The target is a dTDP-4-keto-6-deoxy-D-glucose epimerase from Actinomycetota, or possibly one domain of it: MAELRSIGIDGAWIYQAQVHRDPRGHFVEWFKQDLIRRELGREFPIIQANISDSKRGVVRGIHFSISKEGQAKWITCASGSLYDVVIDLRPNSKTFKKWVGVEISAGSGTSILISEGLGHAFLSLEDDTTISYLLTSPYSPSEELAINPQDPEIGIIWPLDSLQFSKKDQEAPFLKDLIETLKKSPHSGLN

The binder is a nanobody, numbered sequentially along its chain, and it starts as: QVQLVESGGGLVQAGGSLRLSCTASGRTLSIAYMAWFRQAPGKERDRVSAIFWRYGSTWYHDSVKGRFTISRDNAKNTVYLQMNSLKPEDTAVYYCAAQEPLVVSPNNEADYWGQGTQVTVSS

Co-folded model of the target and the binder:
């Protein structure tokens, strides 16, 4: 049965779609706007969709948007398997600095919704892993910031020992150096 | 449902060693992540070590890295925490915790918890 489940950070959910299998393969409705309206009382206006392929051990993130509109993401794994991480970067949130990791395998029917103000990272668990995600705003380089994926205060525990990072992510600042930027963000957790 | 039972706690002199055990029973095939936490009097519960069952990766808090080793025995459905070079500041109740594969949460949240076992390190 399809369901949305809270994962311990306000604004983040796992969507578990029903997977229909027969001898030809399988079928999944992995995104449904009417479910988001009904269950969460919000819209998810799809503006951009991205895919990327990664080798086993590749980490991408931590990334977040400081744009006025913010950026929500709906994320799934189209091939291989990945470990998706949500980080609460809202200084006024009860769960500030906390993270949740979710394993998403291709064909599982699992997706994750990450609302505005939350950070995102993922680890590819096998070669030829394809992440597919929908965005509520276009990519804006000047408004996308990064936090070091090995930040000691956030303390993400990665399920693989041998990790590969881009130079940009590896050199990204630690959380302590971004506190004032986060406090000034329109998504600081004040509602 | 999974049940977790810790053992191996006790009193030990500083510099000594203890091995904690956590035996899982019930629907243990649903476990993908196990961790040891500890809570000293008046302090928050902190993660000490963790192991990802399927992928084998281990993690250690900086305060115990090089002194503590987490390991598992699949035949006995048991996770161990070998604690060497113990210090008085390691005194705490140690808890075993487990999570199912879909969600891993680092902060005092787990699908299953043991009852805890006391470790006391005297100077």
């Amino acid at each position: 049965m399809a369901e949305l489940r809270s994962i311990g950070i306000d604004g983040a959910w796992i969507y578990q779609a029903q997977v229909h299998r027969d001898p030809r393969g399988h079928f999944v409705e992995w995104f449904k706007q009417d479910l988001i309206r009904r269950e969460l009382g919000r819209e998810f206006p799809i503006i951009q969709a991205n895919i990327s392929d990664s080798k086993r051990g590749v980490v991408r993130g931590i990334h977040f948007s400081i744009s006025k509109e913010g950026q929500a993401k709906w994320i799934t794994c189209a091939s291989g398997s990945l470990y998706d991480v949500v980080i609460d970067l809202r200084p006024n949130s009860k769960t500030f600095k906390k993270w949740v990791g979710v394993e998403i395998s291709a064909g599982s029917g699992t997706s994750i919704l990450i609302s505005e103000g939350l950070g995102h990272a993922f680890l590819s668990l096998e070669d030829d892993t394809t992440i597919s995600y929908l965005l509520t705003s276009p990519y804006s380089p000047s408004e996308e910031l990064a936090i070091n994926p090995q930040d000691p205060e956030i303390g993400i525990i990665w399920p693989l020992d041998s990790l590969q990072f881009s130079k940009k992510d590896q050199e990204a600042p630690f959380l302590k150096d971004l506190i004032e930027t986060l406090k000034k963000s329109p998504h600081s957790g004040l509602n | 449902q999974v049940q977790l039972v810790e053992s191996g706690g006790g009193l030990v002199q500083a510099g000594g060693s203890l091995r904690l055990s956590c035996t899982a029973s019930g629907r243990t095939l649903s476990i993908a992540y196990m961790a040891w936490f500890r809570q000293a009097p008046g302090k928050e519960r902190d993660r000490v070590s963790a192991i990802f069952w399927r992928y084998g990766s281990t993690w250690y808090h900086d305060s115990v890295k090089g002194r503590f080793t987490i390991s598992r025995d699949n035949a006995k459905n048991t996770v161990y925490l070998q604690m060497n070079s113990l210090k008085p500041e390691d005194t705490a109740v140690y808890y075993c915790a487990a999570q199912e594969p879909l969600v891993v949460s680092p902060n005092n949240e787990a699908d299953y918890w043991g009852q805890g076992t006391q470790v006391t390190v005297s100077s």

The site lies on the target's strands around Tyr83 and Lys98 through Glu103, and on nearby loops, including Ile157 through Asp161. The binder meets the strands mainly with CDR3 and that loop with CDR2. Every structure and every shift in binding we discuss is a computed prediction, unchecked by experiment.

## Aspartate at 57

We begin with Ser57→Asp in CDR2, which ranks far worse than the starting design and yields no reliable pose. The binder's serine hydrogen-bonds to the target's Asp161 and the backbone of Trp158, and rests against Pro159 and Leu160. Aspartate cannot normally donate a hydrogen bond, and its charge probably repels Asp161.

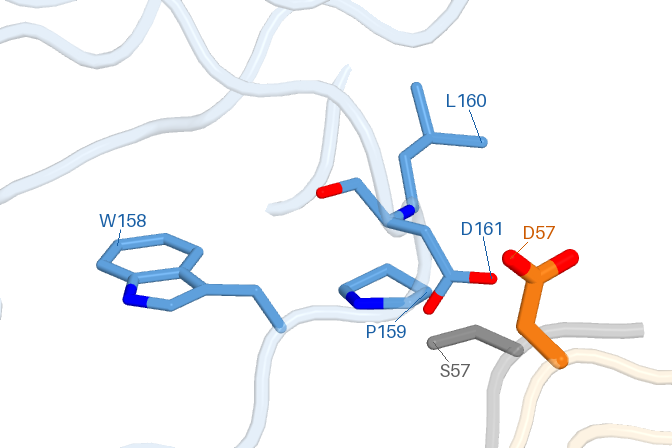
Ser57→Asp is overlaid on the earlier pose near Trp158 and Asp161, with the old side chain gray, the new one orange and target residues blue. In every panel, a dashed line is a polar contact in that particular model; the text follows the consensus of the predictions, so the two can differ.

## Aromatics in CDR2

Tyr55→Phe with Ser57→Tyr ranks worse, and the placement becomes uncertain. The binder's Tyr55 hydrogen-bonds to the target's Glu103 while touching Leu125, Pro159 and Leu160. Phenylalanine lacks the hydroxyl, and tyrosine may be too bulky at 57; either could be responsible.

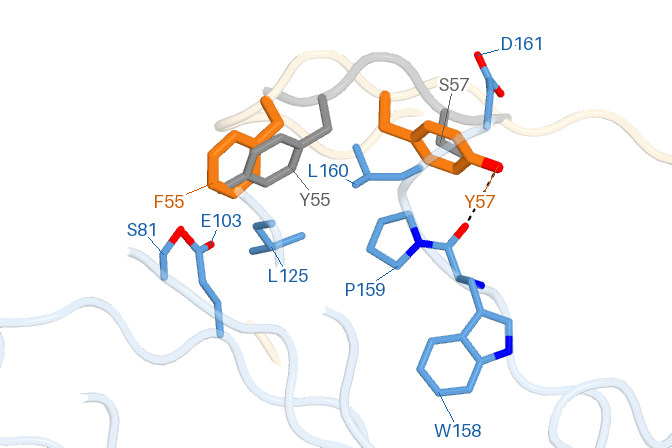
Tyr55→Phe and Ser57→Tyr are shown with the target's Glu103, Leu125 and Trp158 through Asp161.

## Branched side chains in CDR2

Pairing Tyr55→Val with Ser57→Thr also ranks worse, again without a dependable pose. Threonine keeps a hydroxyl, but valine has neither tyrosine's reach nor its means of bonding to the target's Glu103. We cannot separate the effects, and the starting sequence remains our working design.

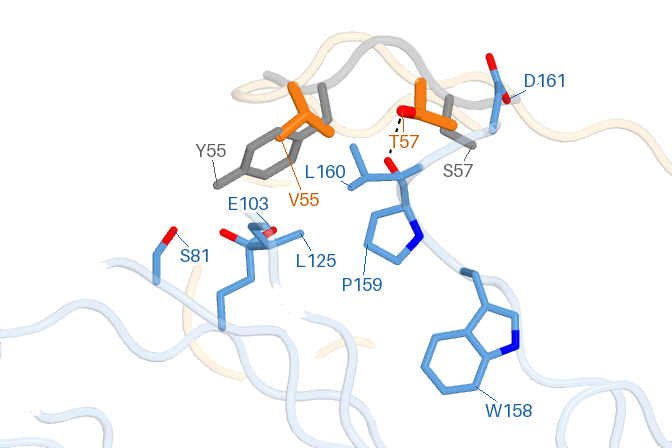
Tyr55→Val and Ser57→Thr appear beside the target's Glu103, Leu125 and Trp158 through Asp161.

## Positions 103 and 107

In CDR3, Val103→Ile with Asn107→Asp ranks better and becomes the working design. Valine only grazed the target, whereas isoleucine settles against its Val102. Asparagine leaned on the target's Lys98, and aspartate forms a salt bridge with it. Both plausibly help.

Nearby, the binder's Leu102 gains contact with Tyr83 and Glu103, and its Ser57 switches backbone partners from Trp158 to Pro159. Its Phe52 leaves Tyr83, and its Tyr55 leaves Pro159.

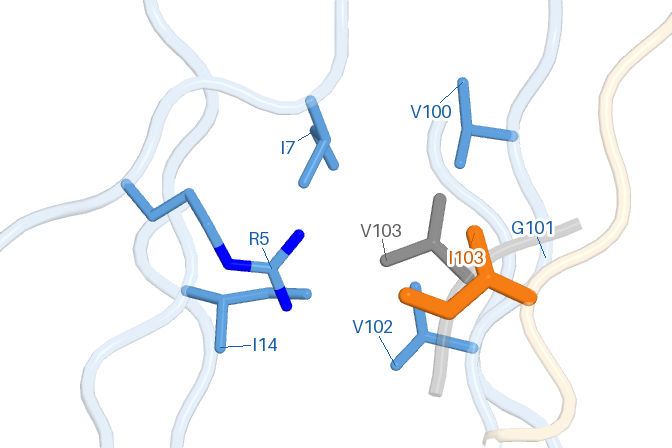
Val103→Ile is shown with the target's Ile7, Ile14 and Val100 through Val102.

## Glycine at 104

Val104→Gly ranks far worse, with no trustworthy pose. The binder's valine lies against the target's Trp99 and Ile157, and its backbone hydrogen-bonds to that of Gly101. Glycine likely leaves a hydrophobic gap and loosens the backbone that makes this bond.

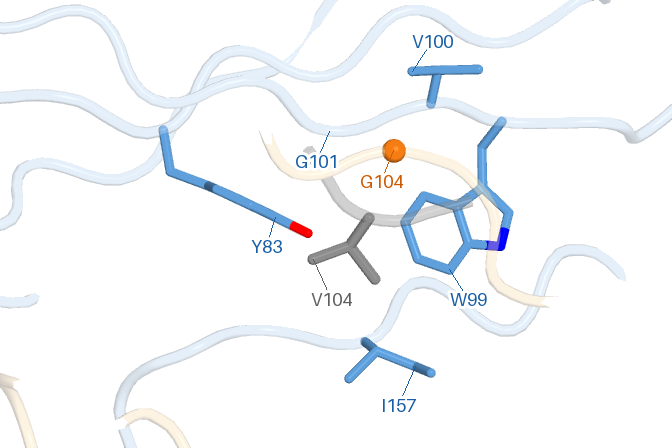
Val104→Gly is overlaid on the earlier pose near the target's Tyr83, Trp99, Gly101 and Ile157.

## Lysine at 52

With Phe52→Lys in CDR2, the candidate ranks far worse and cannot be placed with confidence. The phenylalanine ring covers the target's Ile157 and Pro159, a nonpolar surface that presumably suits a flexible, charged side chain poorly.

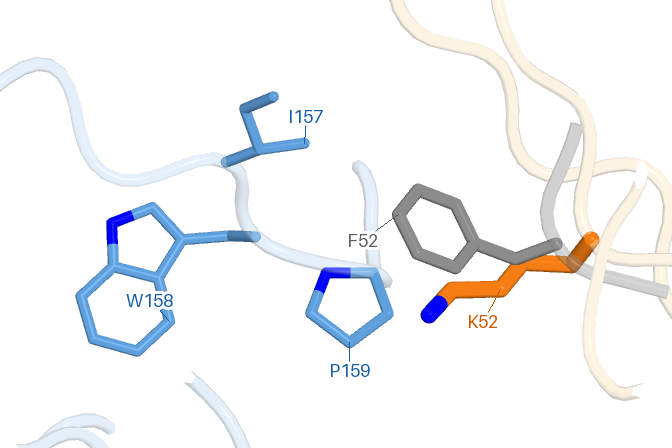
Phe52→Lys is overlaid on the earlier pose beside the target's Ile157, Trp158 and Pro159.

## Leucine at 104

Val104→Leu ranks better, and we carry it forward. Leucine keeps valine's partners on the target: Trp99, Ile157 and the backbone of Gly101. Those contacts alone do not explain the gain, though the larger side chain may fill the space more fully, consistent with the glycine result.

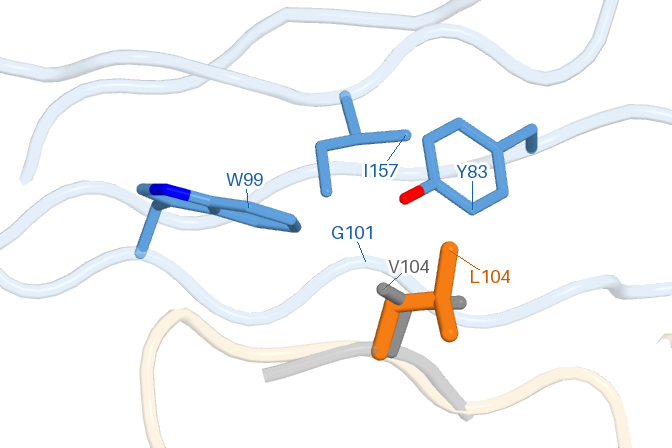
Val104→Leu is shown among the target's Tyr83, Trp99, Gly101 and Ile157.

## Isoleucine at 52

The next candidate, Phe52→Ile, ranks far worse. Isoleucine still touches the target's Pro159 but no longer Ile157. The binder's Leu102 also loses Pro159, while its Leu104 picks up Tyr83. Taken with lysine, this suggests that the ring's broad, flat shape matters beyond simple hydrophobicity.

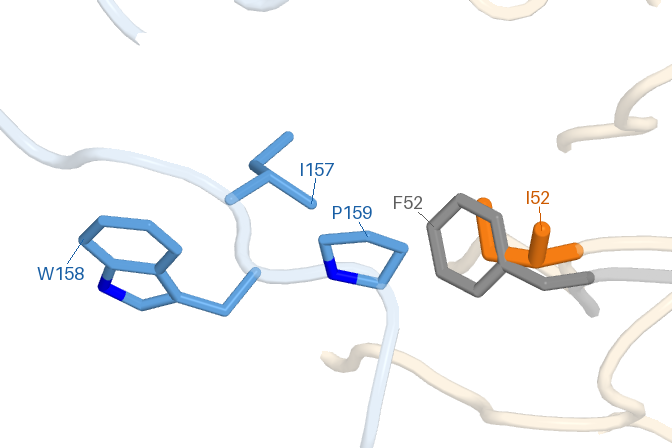
Phe52→Ile appears next to the target's Ile157, Trp158 and Pro159.

## Serine at 106

Pro106→Ser in CDR3 ranks better and joins the working design. Proline simply rested against the target's Lys98 and Trp99. Serine stays against Trp99 and hydrogen-bonds to its backbone through both main chain and side chain, while the binder's Asp107 now packs against Lys98. Serine offers the backbone NH that proline lacks, which probably lets CDR3 pair further along the target's strand.

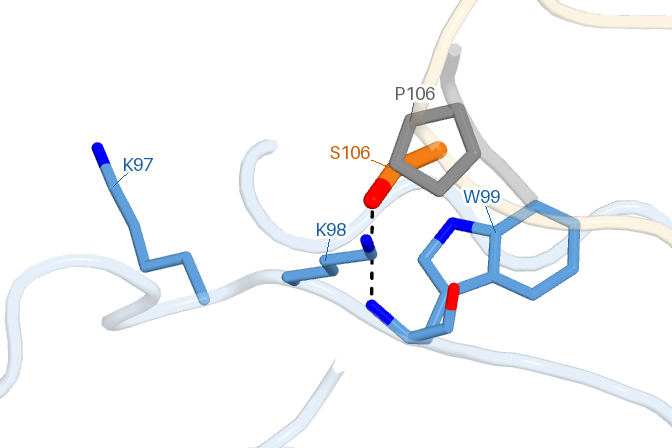
Pro106→Ser is shown with the target's Lys97, Lys98 and Trp99.

## Positions 57, 102 and 104

Together, Ser57→Tyr, Leu102→Arg and Leu104→Glu rank far worse, and no convincing pose emerges. The binder's Leu102 had been lying against the target's Tyr83, Glu103 and Pro159, and its Leu104 against Trp99 and Ile157. Charges are likely costly on this largely hydrophobic surface, but tyrosine may also crowd the loop where serine bonded to Pro159, so no single cause stands out.

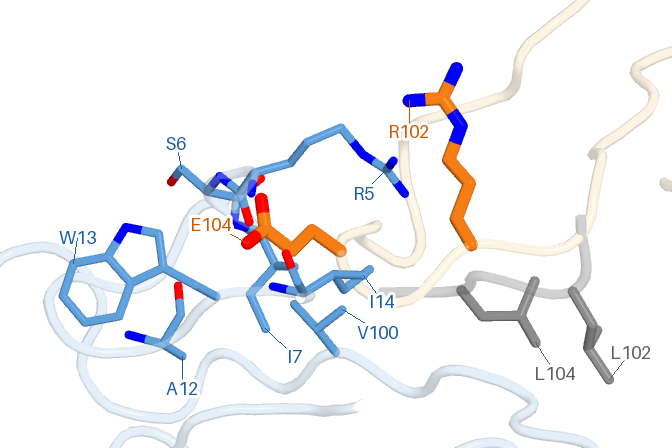
Leu102→Arg and Leu104→Glu are overlaid on the earlier pose, with the target's Arg5, Ile7, Ile14 and Val100 drawn.

## Positions 54, 101 and 105

Arg54→Lys in CDR2, with Pro101→Lys and Ser105→Thr in CDR3, ranks better and gives us a new working design. At binder position 54, the salt bridge moves from the target's Glu103 to Glu126. Threonine, like serine, touches the target's Val100, and its branching suits a strand-like backbone. Neither residue at 101 makes lasting contact.

The binder's Leu104 gains Tyr83 and its Ser106 gains Lys98. Its Phe52 loses Ile157, so that contact alone is unlikely to explain the ring's value. The credit belongs to the mutations as a group.

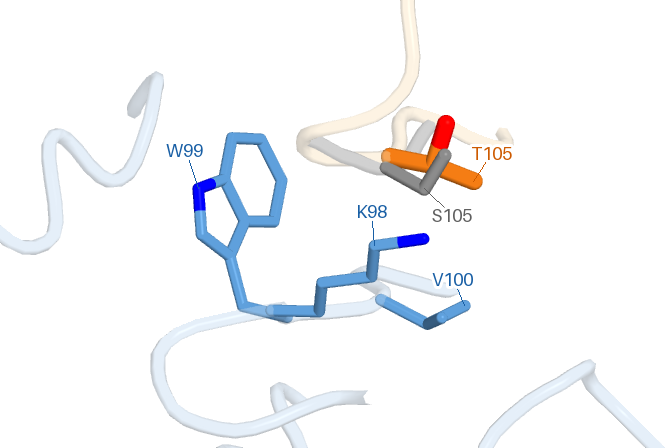
Ser105→Thr is shown beside the target's Lys98, Trp99 and Val100.

## Tyrosine at 110

Ala110→Tyr, later in CDR3, ranks worse. Neither side chain engages the target steadily, so the contacts offer no explanation.

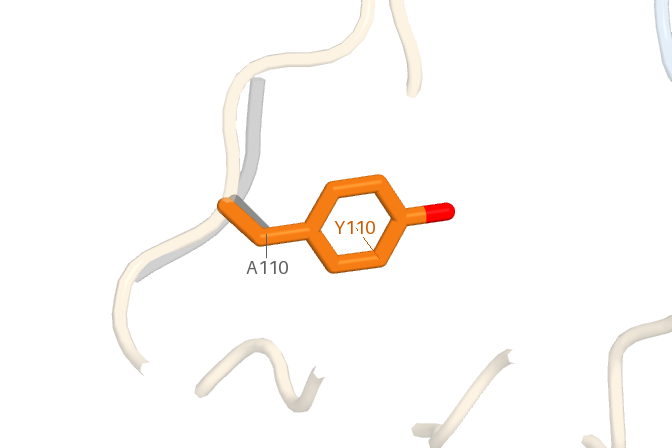
Ala110→Tyr is shown with no target residue near enough to draw.

## Positions 102, 103 and 107

The combination of Leu102→Val, Ile103→Val and Asp107→Glu ranks worse. Valine at binder position 102 keeps Tyr83 and the backbone bond to the target's Glu103, but no longer packs against Glu103 or Pro159. The other valine still touches the target's Val102, and glutamate still pairs with Lys98. The binder's Lys54 loses its bridge to Glu126, while its Tyr55 regains Pro159. Reduced packing and the lost bridge are both plausible causes.

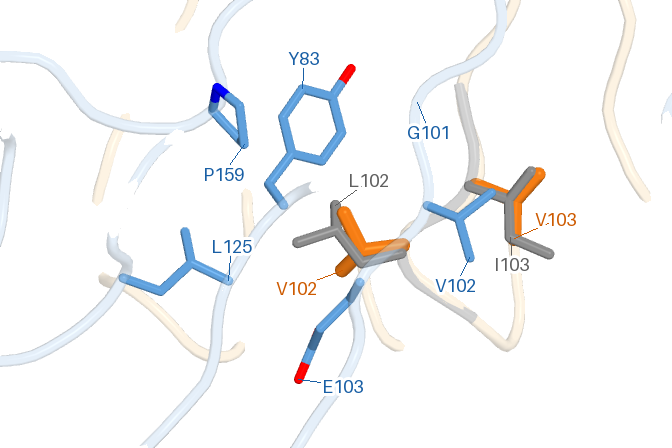
Leu102→Val and Ile103→Val appear with the target's Tyr83, Val102, Glu103 and Pro159.

## Leucine at 31

Ile31→Leu in CDR1 ranks about the same, and we keep isoleucine. Neither residue has a steady partner on the target. The binder's Ser106 slips away from Lys98, at little apparent cost.

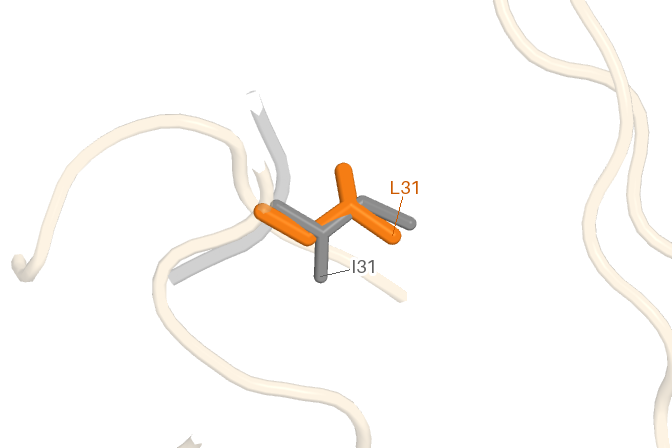
Ile31→Leu is shown with no target residue close by.

## Aspartate at 56

Gly56→Asp in CDR2 leaves the ranking essentially level and is not adopted. Like glycine, aspartate only brushes the target's Asp161, which may be why the charge is tolerated here. The binder's Tyr55 gains a backbone hydrogen bond to the target's Arg56, while its Ser106 again loses Lys98.

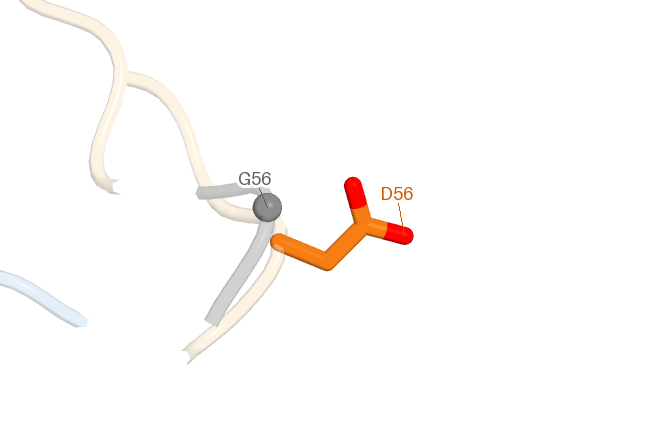
Gly56→Asp is shown with no target residue close enough to include.

## The resulting design

The best design carries Arg54→Lys, Pro101→Lys, Val103→Ile, Val104→Leu, Ser105→Thr, Pro106→Ser and Asn107→Asp. It ranks far better than the start, with a confidently predicted interface.

Its sequence is: QVQLVESGGGLVQAGGSLRLSCTASGRTLSIAYMAWFRQAPGKERDRVSAIFWKYGSTWYHDSVKGRFTISRDNAKNTVYLQMNSLKPEDTAVYYCAAQEKLILTSDNEADYWGQGTQVTVSS

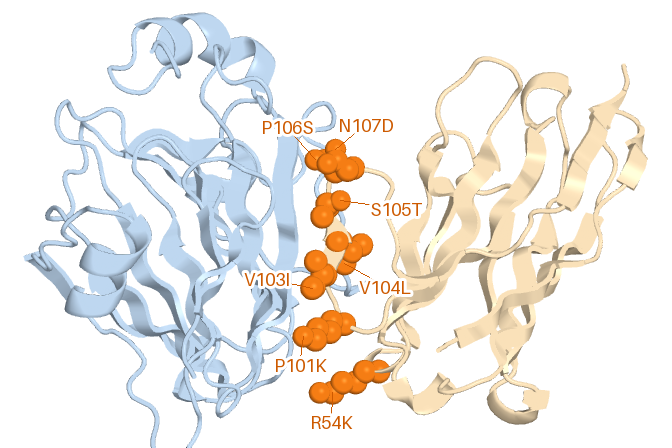
The whole final complex has the target in pale blue and the binder in pale orange, with changed side chains as orange spheres.

So what does this target want? The predictions favor a CDR3 that pairs backbone to backbone with the target's Trp99, Gly101 and Glu103. On the binder, that goes with sizable hydrophobic side chains at 102 through 104, notably leucine at 104, and serine rather than proline at 106. Threonine at 105 and an acid at 107, facing Lys98, fit too, though neither is tested alone.

In CDR2, they favor keeping phenylalanine at 52 against Pro159, tyrosine at 55 bonded to Glu103, and a small hydrogen-bond donor at 57, with a positive charge at 54 near the target's glutamates. The binder's Arg47 and Trp59 also cover Ile157 but are never varied.

The changes to avoid, by these predictions, are an acid at 57, removing the ring at 52 or the side chain at 104, and tyrosine at 110. Charging or shrinking the hydrophobic stretch of CDR3 also looks unpromising.